Client: The target is a nucleotidyltransferase domain-containing protein from Comamonas, and the binder is a nanobody, each numbered sequentially along its chain.

Target sequence: MPSDLLESLRAVLRGFPSVRLAVLFDSTAQGRARADSDLDLAVDAGRALTAAQRLQLVRALAQKTGRAVDLVDLTDVGVPLLGQIARHGKRVVGSSADFGRLIHRSLIEEADFMPLRQRMLDERRRAWIGR

Starting nanobody: EVQLVESGGGLVQPGGSLRLSCVGSGRTGSIFLVGWYRQAPGQEPEFLARIFGEDPPLYADSVKGRFTISRDLAKSTVYLQMDYLKPEDTAVYYCNAEDEDSPDDAWGQGTQVTVSS

Co-folded model of the target and the binder:
């Protein structure tokens, strides 16, 4: 677990308070194929990042981490990338509710191809563990 | 502040089943996102499953249909039911919890699962 990386990212993001949610993720299919791979960070700043905001954020992240940065704007991301972020992403900044909203969005957008309907039927047929 | 303890690991034959438990203590009332990860030696941790609030769980494709995450809020416990285990499932399994208002995580120390004939 890259806790030193997470603290570095949080330190940078404190300088960008418009960012409401930031999620570290791995955009490759293997998830762990590159030892010094790009830093993949998804951010939501309430509205689309301007070019200046994007450059400032990318520059600050690259300077702090020493890694090339692949910055994703969550305001207009779709599947399959949205699904990867929801499944594999690690919340860096933002509330659990904001990340939960992203998870909900991923479930809804995947349902366009009937996977959610089947999952809902499966859930009704099997007991979810609880008391 | 939140402490997590995994248990239930062990040695099992291919095709077998195990149920892992992740017991939380401390300030668990604000925990809304709980997940399971595993790590084989020399590899990055692999996401397996997560539960957020009352939402349906999310699963990694590699374990969907074989693993089931669930929870018992009264016991502050999250479970990972692992069925049809394969040698490739051999790893140290960790649970992780995030609280509602802080992205800081709690991690357990891990429990070893070994699938071998």
């Amino acid at each position: 677990m890259p806790s030193d990386l997470l603290e570095s990212l949080r330190a940078v993001l404190r300088g960008f308070p418009s960012v409401r949610l930031a999620v570290l993720f791995d955009s490759t299919a293997q998830g762990r194929a590159r030892a010094d791979s790009d830093l993949d960070l998804a951010v939501d700043a309430g509205r689309a990042l301007t070019a200046a905001q994007r450059l400032q954020l990318v520059r600050a992240l690259a300077q702090k981490t020493g890694r090339a940065v692949d910055l994703v704007d969550l305001t207009d991301v779709g599947v399959p990338l949205l699904g990867q972020i929801a499944r594999h992403g690690k919340r860096v900044v933002g509330s659990s509710a904001d990340f939960g909203r992203l998870i909900h969005r991923s479930l809804i957008e995947e349902a366009d191809f009937m996977p959610l309907r089947q999952r809902m039927l499966d859930e009704r047929r099997r007991a979810w563990i609880g008391r | 502040e939140v402490q997590l303890v995994e248990s239930g690991g062990g040695l099992v034959q291919p095709g077998g089943s195990l149920r892992l438990s992740c017991v939380g203590s401390g300030r668990t009332g604000s925990i809304f996102l709980v997940g399971w990860y595993r790590q084989a030696p020399g590899q990055e941790p692999e996401f397996l499953a997560r539960i957020f609030g009352e939402d349906p769980p999310l699963y990694a494709d590699s374990v969907k249909g074989r693993f089931t995450i669930s929870r018992d809020l009264a016991k502050s416990t999250v479970y990972l039911q692992m069925d049809y285990l394969k040698p490739e499932d051999t790893a140290v399994y960790y649970c992780n919890a995030e609280d509602e208002d802080s992205p800081d995580d709690a991690w357990g120390q891990g429990t070893q699962v070994t699938v071998s004939s």

How does the nanobody sit?

Consultant: All structures and binding outcomes here are computed, not measured. The nanobody's L33 in CDR1, with F52, D55, P56 and L58 in CDR2, lies along the target helix spanning S96 to L107. Its R50 hydrogen-bonds to the backbone of target G89, and framework F47 rests against target R87. In CDR3, the acidic E98, D104 and D105 pair with the target's basic K90, R91 and R10.

Client: Does F32A with E98D improve binding over this baseline?

Consultant: Yes, predicted binding improves greatly, and this variant becomes the baseline. In CDR1, F32 only grazes target S96, and alanine makes no lasting contact. The shorter D98 keeps the salt bridge to target R91 but gives up the one to K90. The pose shifts, so reduced bulk may let the nanobody settle better, though neither swap can be credited alone.

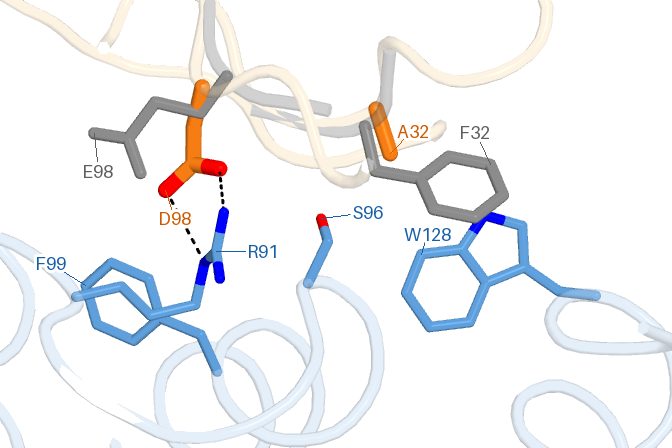
E98D and F32A near target R91, S96 and F99, with old side chains gray, new ones orange and target residues blue. Here and below, any dashes link polar atoms that lie close in one sampled model; a bond that most other predictions lack is treated as absent in the text.

Client: Are R50H, F52N, D55T and D105E tolerated together?

Consultant: No, predicted affinity drops sharply, and no reliable pose emerges. In the baseline, R50 hydrogen-bonds to the backbone of target A86, R87 and G89, while F52 covers target S96, G100 and I103. D55 bonds to target H104, and D105 pairs with target K90. Losing arginine's reach and the phenyl ring could each be costly, but their effects are inseparable here.

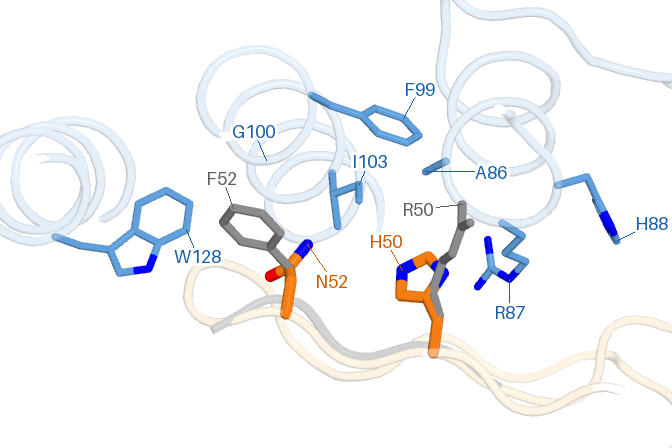
R50H and F52N, laid onto the baseline pose, near target A86, R87, G100 and I103.

Client: Is complex formation favoured by L33I with P57A?

Consultant: It is disfavoured in the prediction, so the baseline stays. I33 meets target F99 and I103 just as leucine does, and CDR2 position 57 only brushes target L107 either way. R50 loses its bond to the target R87 backbone and leans on F99 and I103, but the contacts give no clear cause.

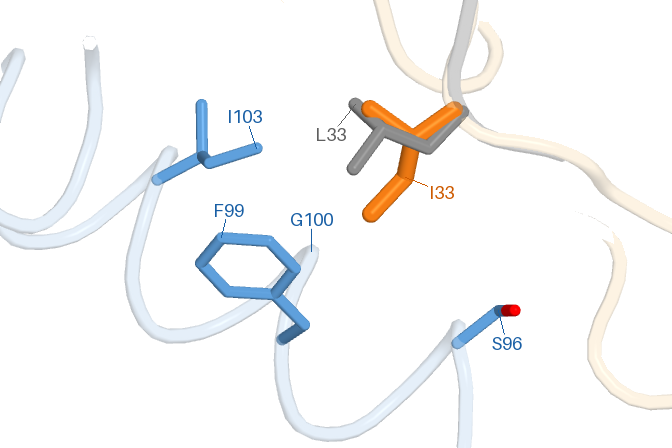
L33I beside target F99, G100 and I103.

Client: Does L58I with E100D bind better?

Consultant: No, predicted binding is on a par, and neither swap is kept. I58 retains target R87, I103 and L107 but leaves A86. In CDR3, E100 merely rests on target S96, whereas D100 hydrogen-bonds to it and forms a salt bridge with R91. The pose shifts, costing the nanobody its D55 bond to H104 and its P56 contact with L107, so gains and losses may cancel.

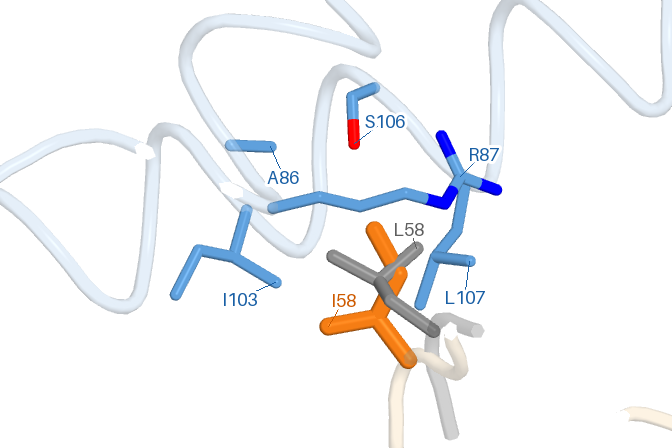
L58I among target A86, R87, I103 and L107.

Client: Can the nanobody take P57A with E100D without losing affinity?

Consultant: No, modelled affinity falls. D100 again gains the salt bridge to target R91 and hydrogen bonds to S96, while A57 stays at the fringe of L107. These contacts don't explain the decline, and added polar bonds are no guarantee of a better result.

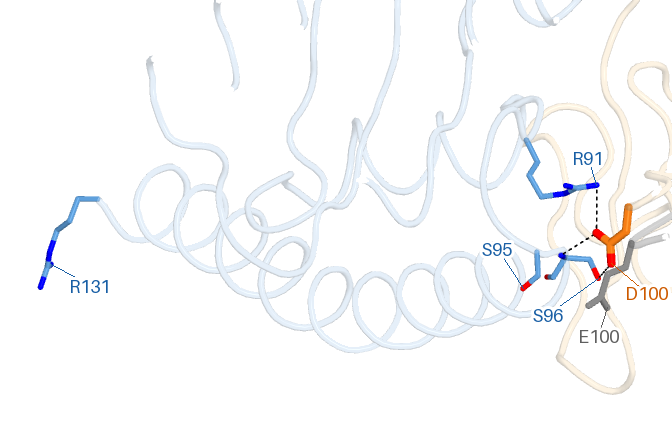
E100D near target R91, S95 and S96.

Client: Do L33I and L58I together favour the complex?

Consultant: They strongly disfavour it in the model. Both isoleucines touch the same target residues as the leucines, although R50 loses its bond to the target R87 backbone and CDR3 gains bonds to S96. Isoleucine branches nearer the backbone and might fit differently, but the contacts don't account for so large a drop.

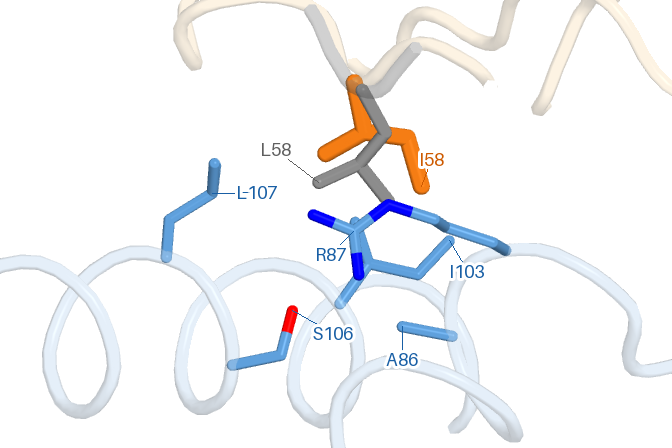
L58I beside target A86, R87, I103 and L107.

Client: Is binding improved by R50F with F52S?

Consultant: No, predicted binding declines steeply, with no dependable pose. Phenylalanine's side chain cannot donate arginine's hydrogen bonds to the target backbone, and serine cannot cover target G100 and I103 as a ring does. Either loss could be responsible.

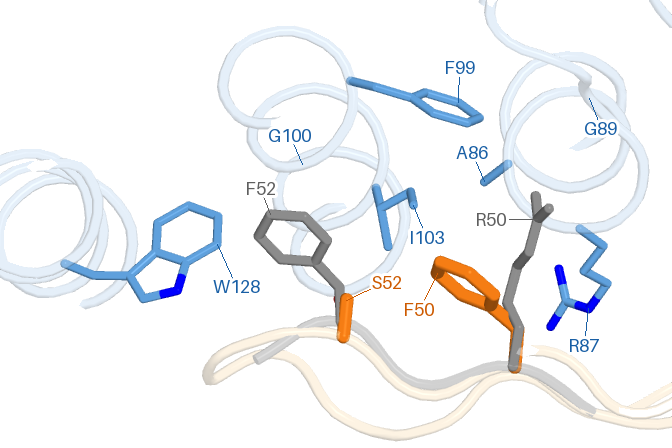
R50F and F52S, laid onto the baseline pose, near target A86, G89, G100 and I103.

Client: Is D55S with E100D tolerated?

Consultant: No, much of the predicted affinity is lost, and the placement becomes uncertain. The baseline's D55 hydrogen-bonds to target H104 and touches L107, while E100 lies on S96. Earlier E100D variants hold a pose, which casts suspicion on D55S or the pairing. The H104 bond is probably not the whole story, since L58I with E100D loses it and stays level.

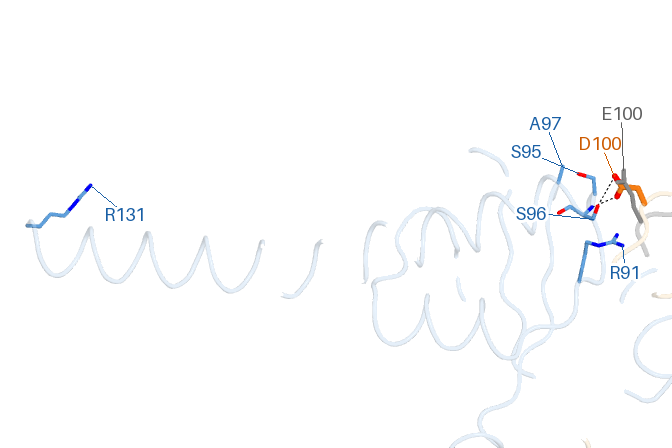
E100D near target R91, S95 and S96.

Client: Do F52R and L58R favour or disfavour complex formation?

Consultant: They heavily disfavour it in the prediction, leaving no trustworthy pose. Both replace hydrophobic residues that lie against target I103, and L58 also touches A86, R87 and L107. Burying positive charge on this largely nonpolar patch, close to the target's own arginine, is probably costly.

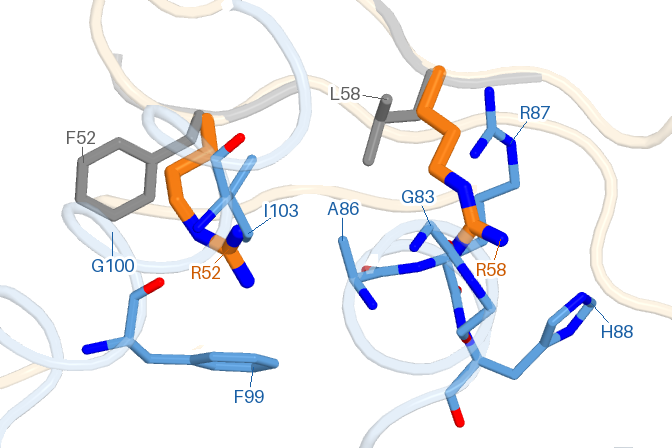
L58R and F52R, laid onto the baseline pose, near target A86, R87, G100 and I103.

Client: Does L58K with P103A improve binding?

Consultant: No, computed binding is far weaker, again without a settled pose. The nanobody's P103, in CDR3, bonds to target R10 through its backbone, which alanine could also do, though the loop may loosen. Lysine at 58 repeats the positive charge beside target R87, making it the likelier cause.

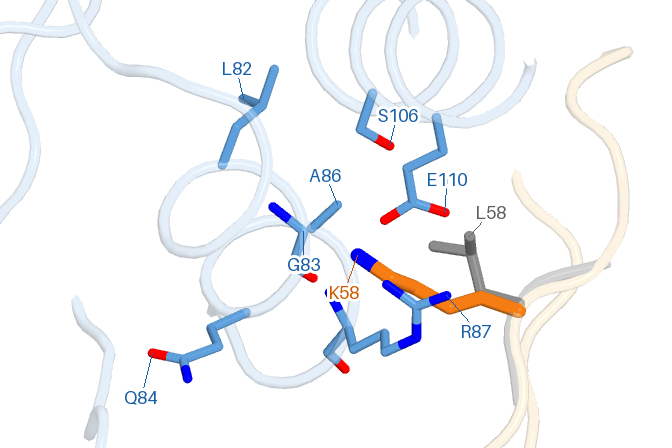
L58K, laid onto the baseline pose, near target A86, R87 and S106.

Client: Are L33I, P56I, L58I and E100D tolerated together?

Consultant: Yes, and predicted affinity even improves, so all four join the baseline. Where P56 touches target L107, I56 lies against H104, and neighbouring D55 loses its bond to that histidine. I33 adds target G100, I58 leaves A86, and D100 engages R91 and S96. R50 trades its target R87 backbone bond for packing on F99 and I103. Replacing the rigid proline may let CDR2 accommodate the isoleucines that fare badly as a pair, but P56I is not isolated.

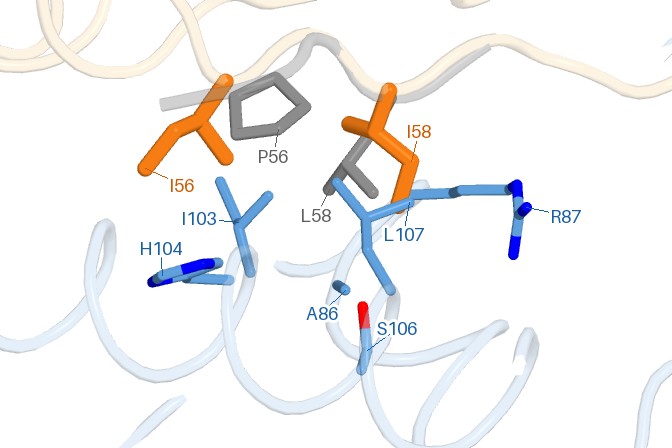
L58I and P56I near target R87, I103, H104 and L107.

Client: Is the complex favoured by R50D with D104L?

Consultant: It is strongly disfavoured in the model, and no convincing pose appears. The nanobody's D104 only skims target S3 and K90, whereas R50 bonds to the backbone of target A86 and G89 and lies on F99 and I103. A short, negative aspartate suits neither carbonyl oxygens nor nonpolar side chains, so R50D is the likelier cause.

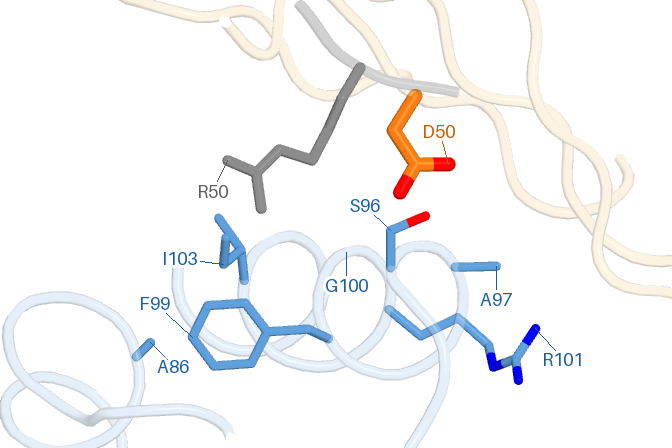
R50D near target A86, F99 and I103.

Client: Do I31T, P57F, D98H and D105E improve on the baseline?

Consultant: No, predicted binding declines sharply. In CDR1, I31 has no lasting contact and T31 just grazes target S96, while F57 stays marginal to L107. H98 keeps a backbone bond to target S96 but lacks aspartate's salt bridge to R91, and E105 touches K90 without D105's salt bridge. Losing these charge pairs plausibly explains much of the drop.

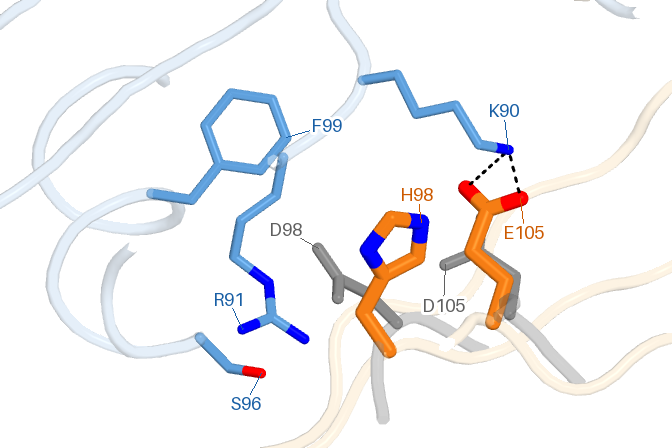
D98H and D105E near target K90, R91 and S96.

Client: Is R50Q with D98E tolerated?

Consultant: No, expected affinity falls a long way, and the pose is unresolved. Position 98, where aspartate pairs with target R91, returns to the starting glutamate, which holds a pose in the original design. That points towards R50Q: glutamine can donate hydrogen bonds, but is neutral and perhaps too short to reach target A86 and G89.

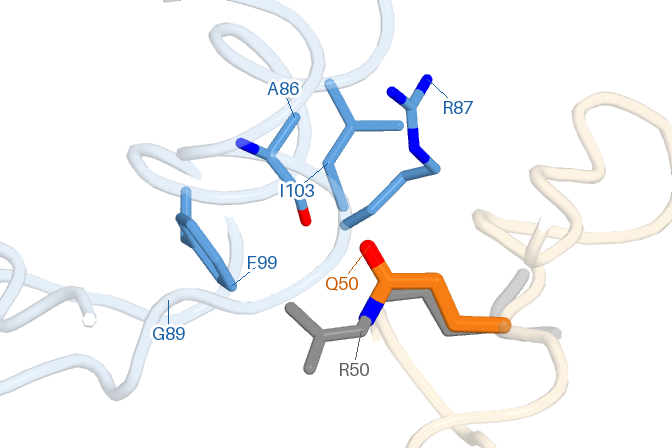
R50Q near target A86, G89, F99 and I103.

Client: Does I31T with P57A favour complex formation?

Consultant: It is favoured in the prediction, and both swaps enter the baseline. Unlike I31, T31 engages the target, with a backbone hydrogen bond to S96 and packing on A97, although the nanobody's A32 leaves S96. A57 still only skirts target L107. The new CDR1 contacts may help, but both swaps also appear in poorer variants, so context seems to matter.

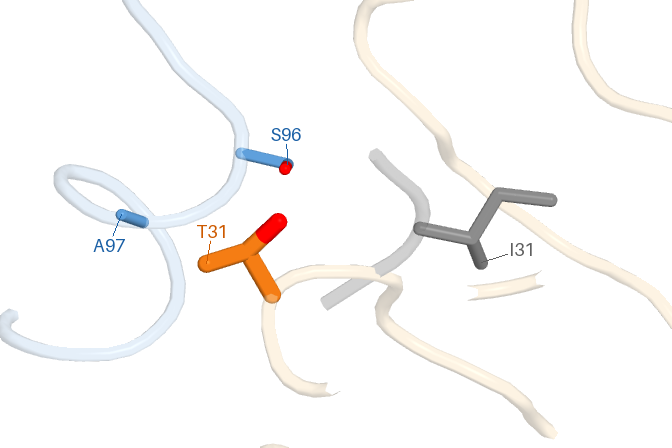
I31T beside target S96 and A97.

Client: Does F52L with D105T bind better?

Consultant: No, modelled binding is much weaker, and the baseline stands. F52 covers target A97 and G100, but leucine reaches only G100. T105 gives up aspartate's salt bridge to target K90. The nanobody also loses D100's pairing with R91 and P103's bond to R10, suggesting that CDR3's hold loosens more widely.

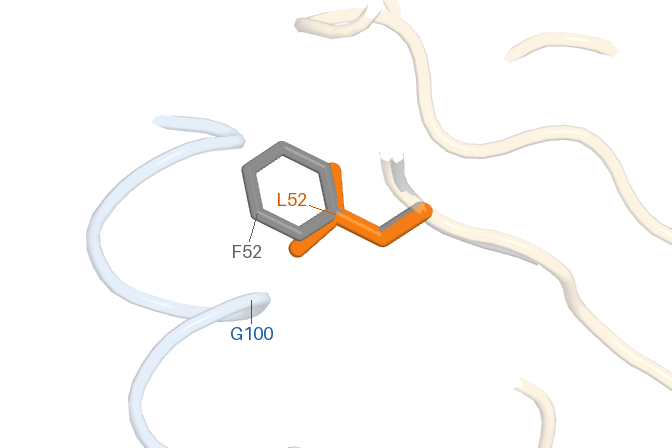
F52L beside target G100.

Client: Which design comes out best overall?

Consultant: The one carrying I31T, F32A, L33I, P56I, P57A, L58I, E98D and E100D. Its predicted binding is far better than the starting design's, and its interface is modelled with confidence.

Final nanobody: EVQLVESGGGLVQPGGSLRLSCVGSGRTGSTAIVGWYRQAPGQEPEFLARIFGEDIAIYADSVKGRFTISRDLAKSTVYLQMDYLKPEDTAVYYCNADDDDSPDDAWGQGTQVTVSS

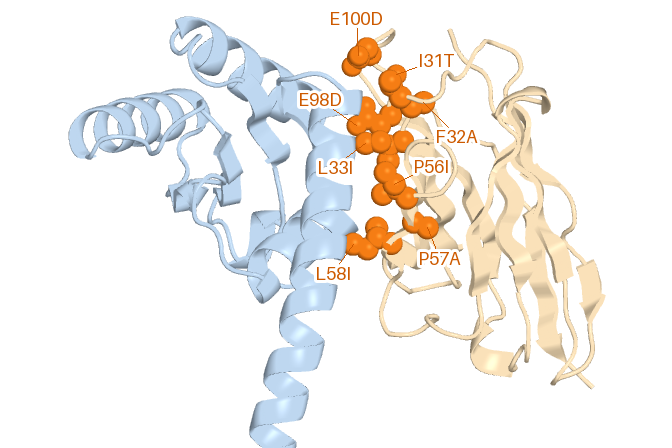
The whole final complex, with the target pale blue, the nanobody pale orange and side chains that differ from the start as orange spheres.

Client: So what does this target want from a binder?

Consultant: The predictions favour arginine at nanobody position 50, bonding to the backbone of target A86 and G89. Around it they favour hydrophobic cover for the target helix: phenylalanine at 52 over A97 and G100, and isoleucines at 33, 56 and 58 against F99, I103, H104 and L107. They also favour an acidic CDR3, with aspartates at 98 and 100 facing target R91 and at 105 facing K90. Small residues at 31 and 32 suit the best design, near target S96.

They argue against replacing the nanobody's R50 or F52, putting positive charge at 58, or giving up the CDR3 salt bridges. Every variant changes several positions, so these preferences are inferences, and even conservative swaps such as leucine to isoleucine need judging alongside their neighbours.